Researcher: The target is a bacterial plasmid stabilization protein: MNYEVELAPPAQKDLDAFRGKLLAKFETLILALSDNPRPRHSKKLSGGGSNWRIRSGAYRILYEIDEKRKTVRVYRIAHRKDVYK

The starting nanobody, numbered sequentially like the target, is: EVQLVESGGGLVQPGGSLRLSCAASGRPLAGLAMAWYRQAPGKGRELVAGISLMGKTEYADSVKGRFTISRDNAKNTLYLQMNSLRPEDTAVYYCVAEEVLISEYDPDKDEFQEYWGQGTLVTVSS

In silico complex, binder last:
Amino acid sequence: MNYEVELAPPAQKDLDAFRGKLLAKFETLILALSDNPRPRHSKKLSGGGSNWRIRSGAYRILYEIDEKRKTVRVYRIAHRKDVYK
Amino acid sequence: EVQLVESGGGLVQPGGSLRLSCAASGRPLAGLAMAWYRQAPGKGRELVAGISLMGKTEYADSVKGRFTISRDNAKNTLYLQMNSLRPEDTAVYYCVAEEVLISEYDPDKDEFQEYWGQGTLVTVSS
Repeated sequence: MNYEVELAPPAQKDLDAFRGKLLAKFETLILALSDNPRPRHSKKLSGGGSNWRIRSGAYRILYEIDEKRKTVRVYRIAHRKDVYK
Repeated sequence: EVQLVESGGGLVQPGGSLRLSCAASGRPLAGLAMAWYRQAPGKGRELVAGISLMGKTEYADSVKGRFTISRDNAKNTLYLQMNSLRPEDTAVYYCVAEEVLISEYDPDKDEFQEYWGQGTLVTVSS
């Protein structure tokens, strides 16, 4: 039920650039992954591993789920145009 | 609904210190972004300091290095430590909480609910 949510260094750096209501929104979405790592609007990404994303306006929050360890590791928070750099 | 009650304001000499408290009730602070705003006579409200849900802090340039925002989730209380006070810090200080309501069906439809305290007066004067 409860997953441990952590931010990888790139995601922490991404998050540090946001302020105000947008920061509050991203942090709310990230923390909610502890209770439900696969919310209704999430999408599993193709390729190997358990990589997922949630969309928030023009932004994407990218994370991976480790079911064995019960962890969610957020590794990017970026504008759609920047996600695949 | 969240109710916020500020305290700790008063009269202080320049260079002095005060610690403001904001007691919250109705729900835990842990789910809320929190901030202190102030309003000097004849001026608009301005952000003084904020603390995000995950602990990121921000400060107005005019108070950096002198003020510290913090919170104690066990006591459901937000604090503002104000050091090296100046006459221009004279204002009514407000505690503010913000709740983000995430839509289950449309993540692009964010809703925000703001809660404001009644304010506490800080006067910095010789």

Modeller: All structures and outcomes here come from computational prediction, not from measurement.

Researcher: The first round makes M54Y and D108Y in the binder. M54, in CDR2, rests against target E27 and L31; D108, in CDR3, forms a salt bridge with target R55 and a hydrogen bond to G57's backbone. What's the verdict?

Modeller: Unfavourable, with far weaker predicted binding. The complex has no reliable pose, so contacts can't tell us which tyrosine is responsible.

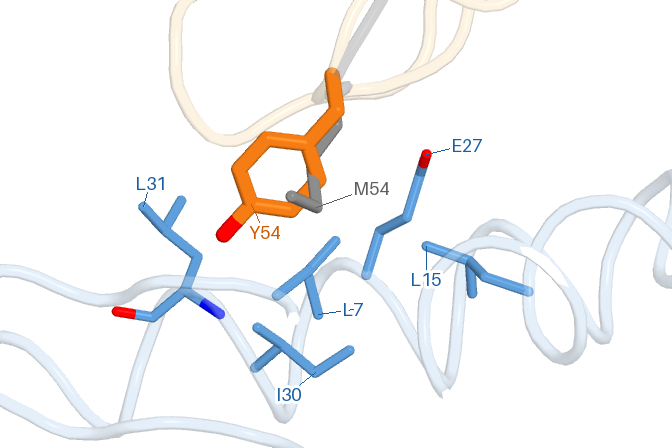
M54Y, with the old side chain gray, the new one orange, and target L7, L15, E27, I30 and L31 blue. Each close-up shows one of several predicted models, with close polar atoms joined by dashes; the text goes by what most predictions agree on, which may be fewer bonds.

Researcher: Binder K56 hydrogen-bonds to the target backbone at D16 and F18 and leans on L23. Should I expect K56V to leave binding intact, or change it?

Modeller: Change it, for the worse, in the prediction. The pose is uncertain, but valine has neither lysine's reach nor its amino group, so those bonds are presumably lost.

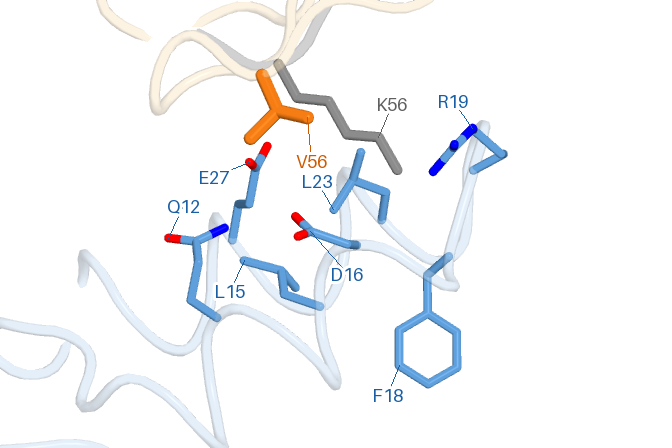
K56V beside target D16, F18 and L23.

Researcher: In CDR3, Y105 lies against target R40, and E114 grazes target K21. For Y105V with E114T, which way does binding move?

Modeller: No directional change is predicted, so the starting design stays. Neither new residue holds a contact, and binder P107 loses its backbone hydrogen bond to target K25, suggesting these interactions contribute little.

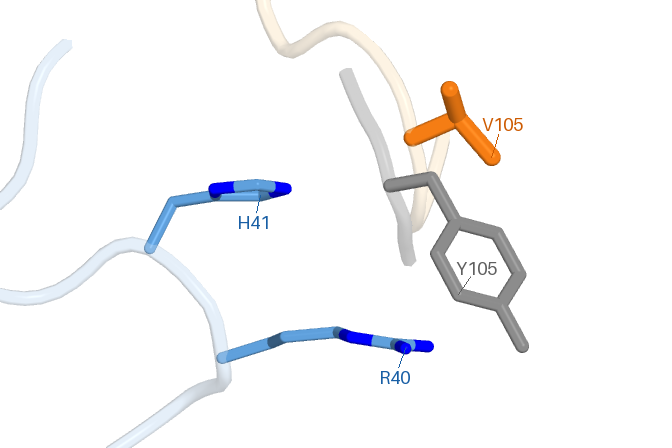
Y105V near target R40 and H41.

Researcher: Binder S52 touches target L23 and hydrogen-bonds to E27. Binder Y105 meets target R40, while P107 contacts target K25 and H41. Evaluate S52G, Y105K and P107L together: better, worse or equivalent?

Modeller: A far worse predicted binder, with no dependable pose. Glycine removes a bonding hydroxyl, lysine may repel target R40, and losing proline may loosen CDR3, but these effects can't be separated.

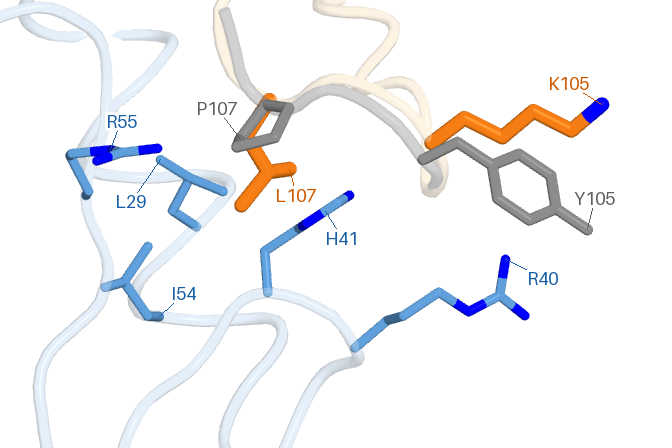
P107L and Y105K with target L29, R40, H41 and R55.

Researcher: Binder E104 only brushes target R40 and H41. Would you call E104D stronger or weaker?

Modeller: Neither; predicted binding is comparable, and the mutation isn't kept. Aspartate preserves the charge and the marginal contact. Backbone hydrogen bonds from binder M54 to target E27 and binder P107 to target K25 disappear without apparent cost.

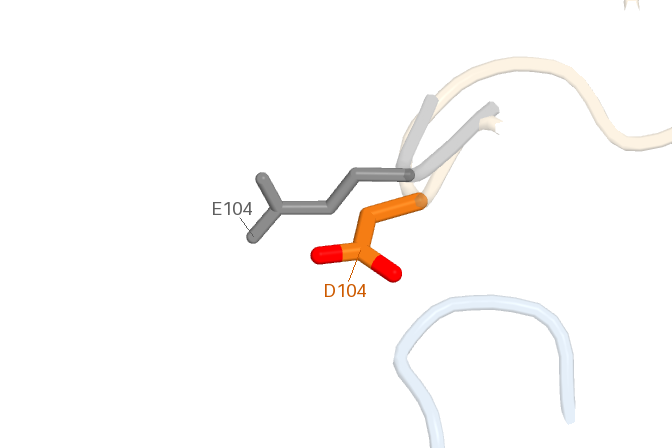
E104D, with no target residue near enough to draw.

Researcher: Next come M54F and E58A in CDR2. M54 touches target E27 and L31, and E58 forms a salt bridge with target R19. Does the pair improve, impair or maintain binding?

Modeller: It's predicted to improve binding, and becomes the best design so far. F54 contacts target L7, L15, E27 and I30, while A58 has no lasting partner. Binder E104 and Y105 gain backbone hydrogen bonds to target H41, though some other contacts go. The ring plausibly fills a hydrophobic patch well enough to outweigh the lost bridge, but neither mutation is tested alone.

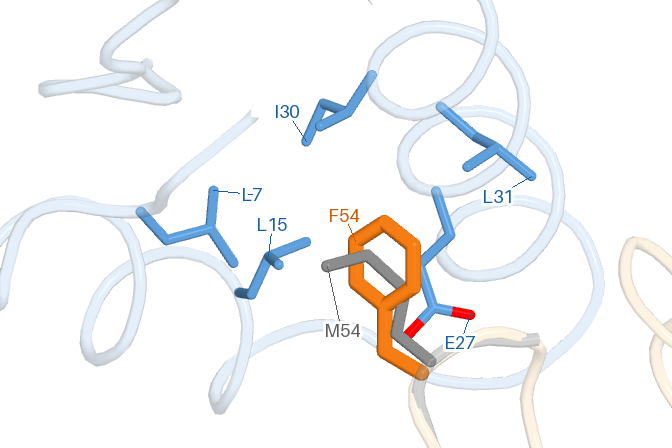
M54F among target L7, L15, E27, I30 and L31.

Researcher: In that design, E98 of CDR3 only skims target K21 and A24. What's the verdict on E98L?

Modeller: Favourable: predicted binding improves, and L98 is carried forward. It settles against target K21. Lysine has a long hydrocarbon stem beneath its charge, which probably suits a nonpolar neighbour.

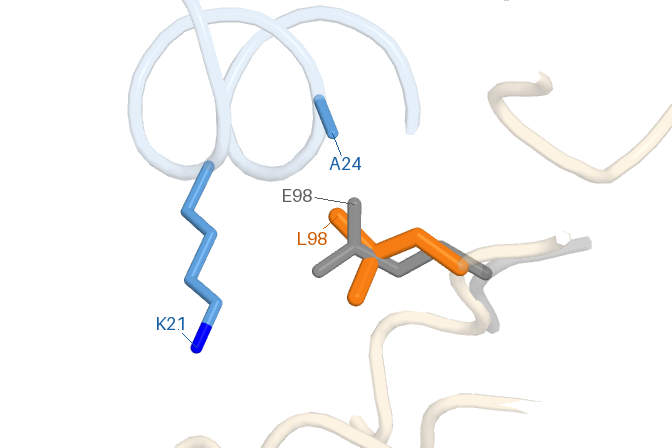
E98L beside target K21 and A24.

Researcher: Binder L53 contacts target E27 and T28, binder A58 has no stable contact, and binder I102 sits on target T28 and L29. Should L53I, A58E and I102L change binding?

Modeller: Yes, for the better, by prediction, and all three are kept. I53 lies against target A24 and E27, retaining its backbone hydrogen bond, and L102 keeps the same partners. Salt bridges return between binder E58 and target R19, and binder D108 and target R55. Both fit and charge pairing may contribute.

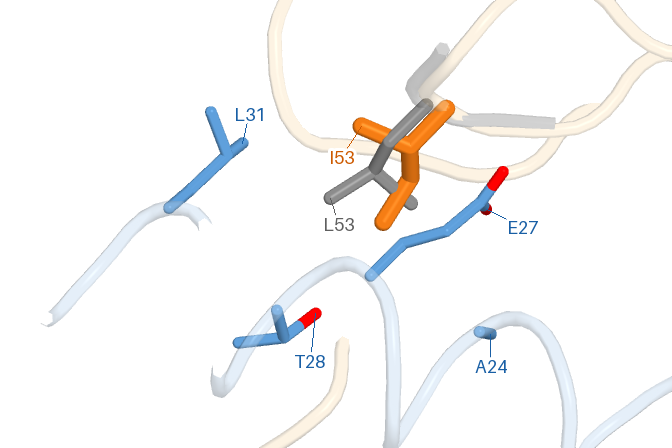
L53I with target A24, E27, T28 and L31.

Researcher: Binder F112 rests on target K21 and K25. In which direction does F112Y move binding?

Modeller: Neither way, as modelled, so phenylalanine stays. Tyrosine still touches target K21 and hydrogen-bonds to its backbone, but no longer rests on K25. That may be an even trade.

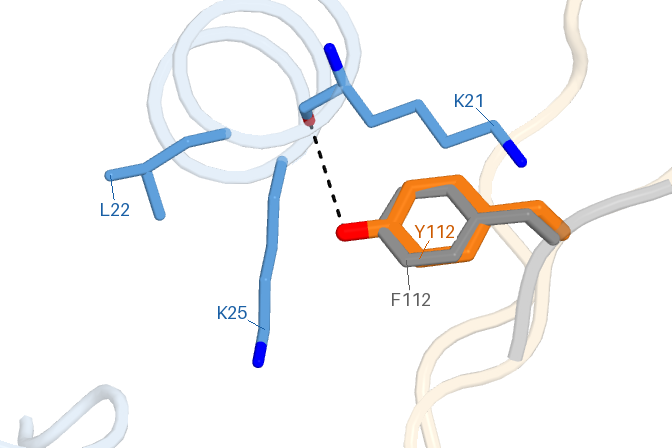
F112Y near target K21, L22 and K25.

Researcher: Binder I53 sits against target A24 and E27, and binder D108 pairs with target R55. Is I53R with D108T better, worse or equivalent?

Modeller: Far worse in predicted binding. R53 keeps the backbone bond, hydrogen-bonds to target T28 and reaches L31, but leaves A24. T108 holds no contact. Losing either the compact fit or the salt bridge could explain it.

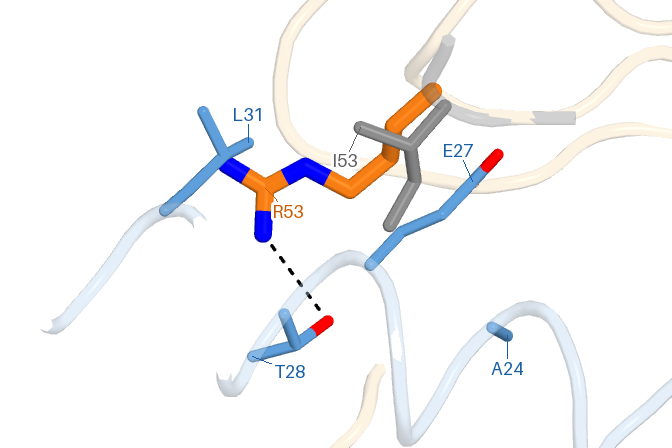
I53R alongside target A24, E27, T28 and L31.

Researcher: Binder F54 now touches target L7, L15, E27, I30 and L31, and binder L102 covers target T28 and L29. Would F54N with L102F be stronger or weaker?

Modeller: Much weaker, the prediction says, with no trustworthy pose. Small, polar asparagine seems a poor match for the hydrophobic patch, although the ring at 102 could also crowd the target helix.

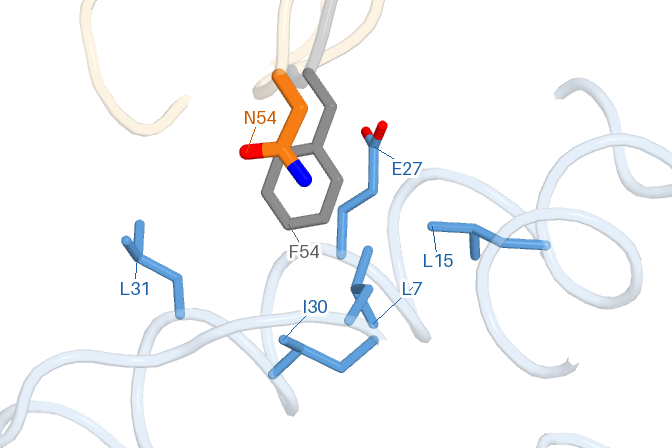
F54N amid target L7, L15, E27, I30 and L31.

Researcher: V100, in CDR3, nestles against A24, K25 and T28 on that helix. Does V100L improve, impair or maintain binding?

Modeller: It's expected to impair it. Leucine keeps target K25 and T28 but loses A24, and binder I53 shifts from target A24 to T28. The site seems sized for valine, with a longer side chain disturbing its neighbours.

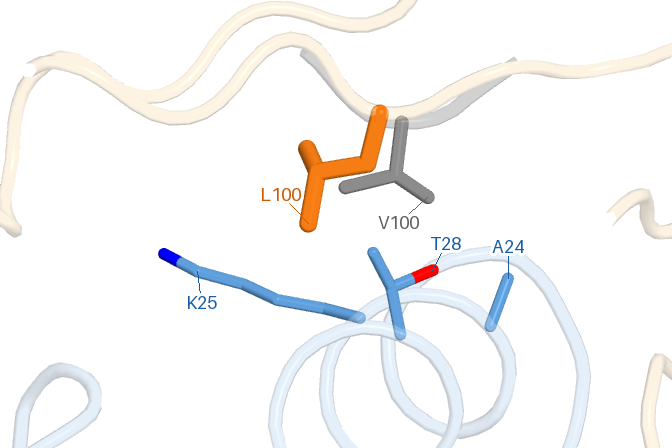
V100L against target A24, K25 and T28.

Researcher: Now the binder gets F54R, D110G and F112M. F54 occupies the hydrophobic patch, D110 touches target K25, and F112 spans target K21 and K25. Which way does binding go?

Modeller: Downward: predicted binding deteriorates sharply. R54 forms salt bridges with target D16 and E27 but gives up L7, I30 and L31. G110 loses contact, M112 keeps both lysines, and binder K56 and Y105 each lose a hydrogen bond. The new charge pairs apparently can't cover the combined losses.

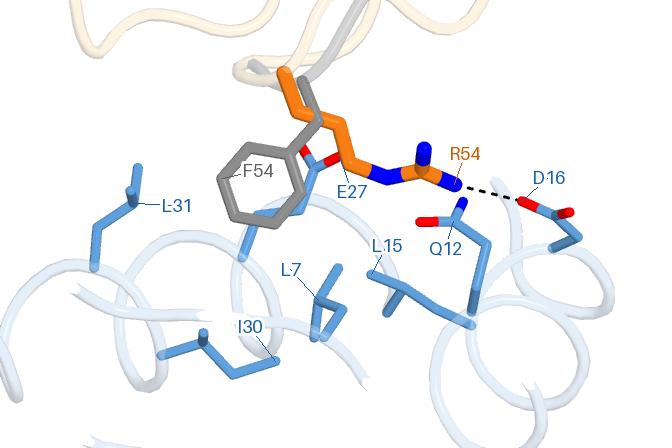
F54R with target L7, L15, D16, E27, I30 and L31.

Researcher: Binder L98 leans on target K21, and binder D106 is at the fringe of target H41. What's the verdict on L98E with D106S?

Modeller: Unfavourable, with far weaker computed binding, even though E98 forms a salt bridge with target K21. S106 remains marginal. Since E98L helped on its own, reversing it is the likelier cause: a solvent-exposed charge pair may be worth less than nonpolar contact.

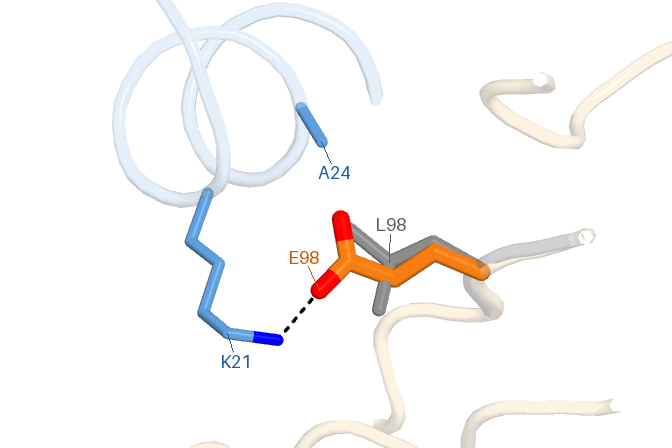
L98E next to target K21 and A24.

Researcher: In CDR3, D108 bridges to target R55, D110 meets target K25, and F112 lies across target K21 and K25. Would D108I, D110Y and F112L leave binding intact?

Modeller: They're predicted to change it, much for the worse. I108 touches target R55 and makes a backbone hydrogen bond to K25, Y110 stays on target K25, and L112 keeps only target K21. Removing two acids facing a basic surface is a plausible cause, though no mutation is isolated.

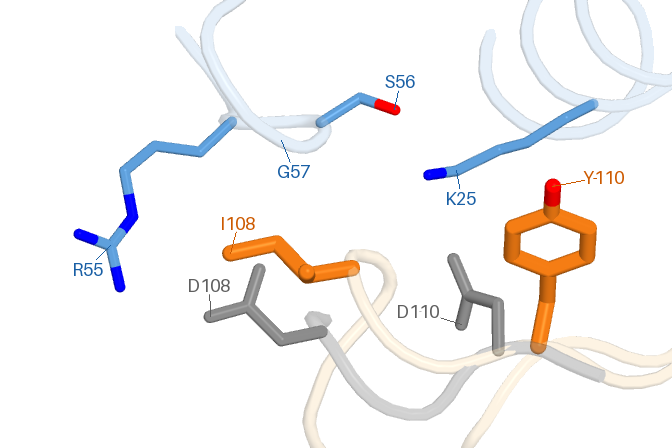
D108I and D110Y near target K25, R55, S56 and G57.

Researcher: Binder F54 fills the hydrophobic patch, E58 pairs with target R19, and V100 contacts target A24, K25 and T28. Evaluate F54I, E58W and V100E: better, worse or equivalent?

Modeller: A much worse binder by prediction, with a pose too uncertain to read. Any of them might hurt: isoleucine offers less surface, tryptophan can't form the salt bridge, and glutamate brings length and charge where even leucine fared poorly.

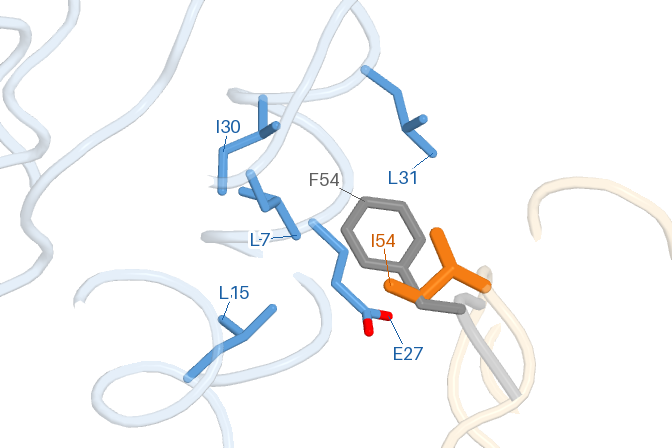
F54I among target L7, L15, E27, I30 and L31.

Researcher: Binder I53 rests on target A24 and E27, with a backbone hydrogen bond to the latter. Would I53H alone be stronger or weaker?

Modeller: Far weaker, as computed. Histidine keeps the bond but trades target A24 for L31, as arginine did. This single mutation suggests that the position needs a compact aliphatic side chain as well as its backbone interaction.

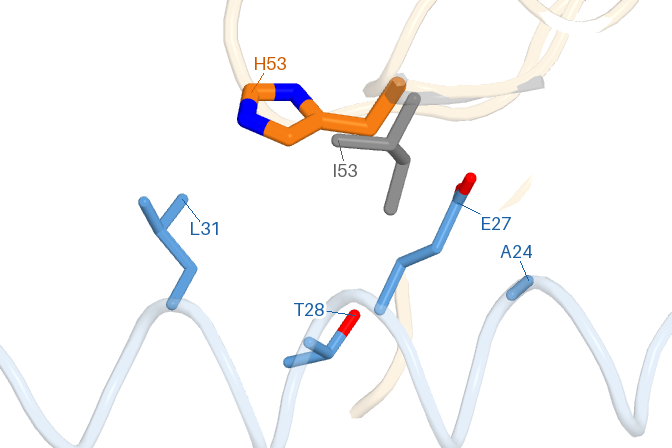
I53H beside target A24, E27, T28 and L31.

Researcher: Binder S52 touches target L23 and hydrogen-bonds to E27, I53 meets target A24 and E27, and F112 covers target K21 and K25. What's your estimate for S52M, I53R and F112T?

Modeller: They likely impair binding, with a large predicted loss. M52 touches target L23, A24 and E27 without the hydrogen bond, R53 again reaches target L31, and T112 hardly meets target K21. The histidine result makes position 53 a suspect, but all three may contribute.

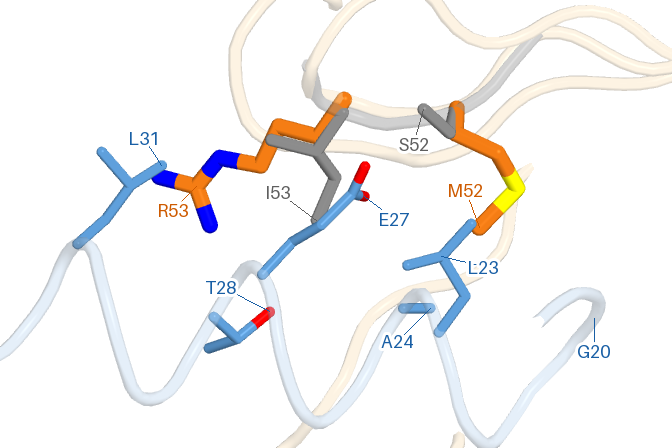
I53R and S52M with target L23, A24, E27 and L31.

Researcher: A33, in CDR1, grazes target A24, while binder F54 sits in the hydrophobic patch. What's the verdict on A33G with F54G?

Modeller: Unfavourable, with much weaker modelled binding. G33 has no persistent contact, G54 retains only its backbone bond to target E27, and binder I53 slips off target A24. Emptying the patch probably matters most, though two glycines may also loosen the loops.

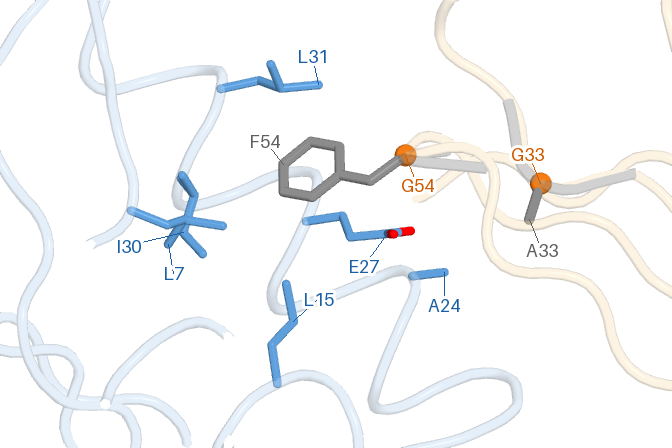
F54G and A33G near target L7, L15, A24, E27, I30 and L31.

Researcher: Which design comes out best overall?

Modeller: The one from round eight, predicted to bind far better than the start, with a confidently modelled interface. It carries L53I, M54F, E98L and I102L, with E58 restored: EVQLVESGGGLVQPGGSLRLSCAASGRPLAGLAMAWYRQAPGKGRELVAGISIFGKTEYADSVKGRFTISRDNAKNTLYLQMNSLRPEDTAVYYCVALEVLLSEYDPDKDEFQEYWGQGTLVTVSS

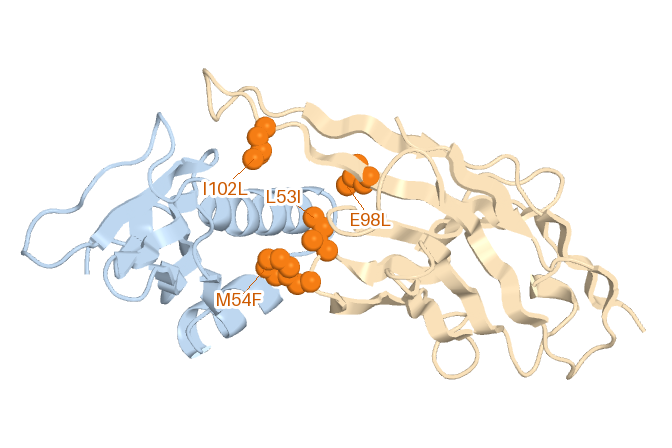
The final complex, with the target pale blue, the binder pale orange and side chains that differ from the start as orange spheres.

Researcher: So what does this target want from a binder?

Modeller: The predictions favour closely fitted nonpolar side chains along the target helix from K21 to L31. On the binder, that means phenylalanine at 54, reaching target L7, L15 and I30, with isoleucine at 53, leucine at 98, valine at 100 and an aliphatic residue at 102. Single mutations support the choices at 53, 98 and 100; those at 54 and 102 rest on combined changes. Either phenylalanine or tyrosine serves at 112.

Around that core, they favour keeping binder K56 for the target backbone and, less directly, S52 for target E27 and acids at 58 and 108 for target R19 and R55. They disfavour bulky polar residues at 53, replacing the phenylalanine at 54, lengthening 100, and trading nonpolar contact for a salt bridge at 54 or 98.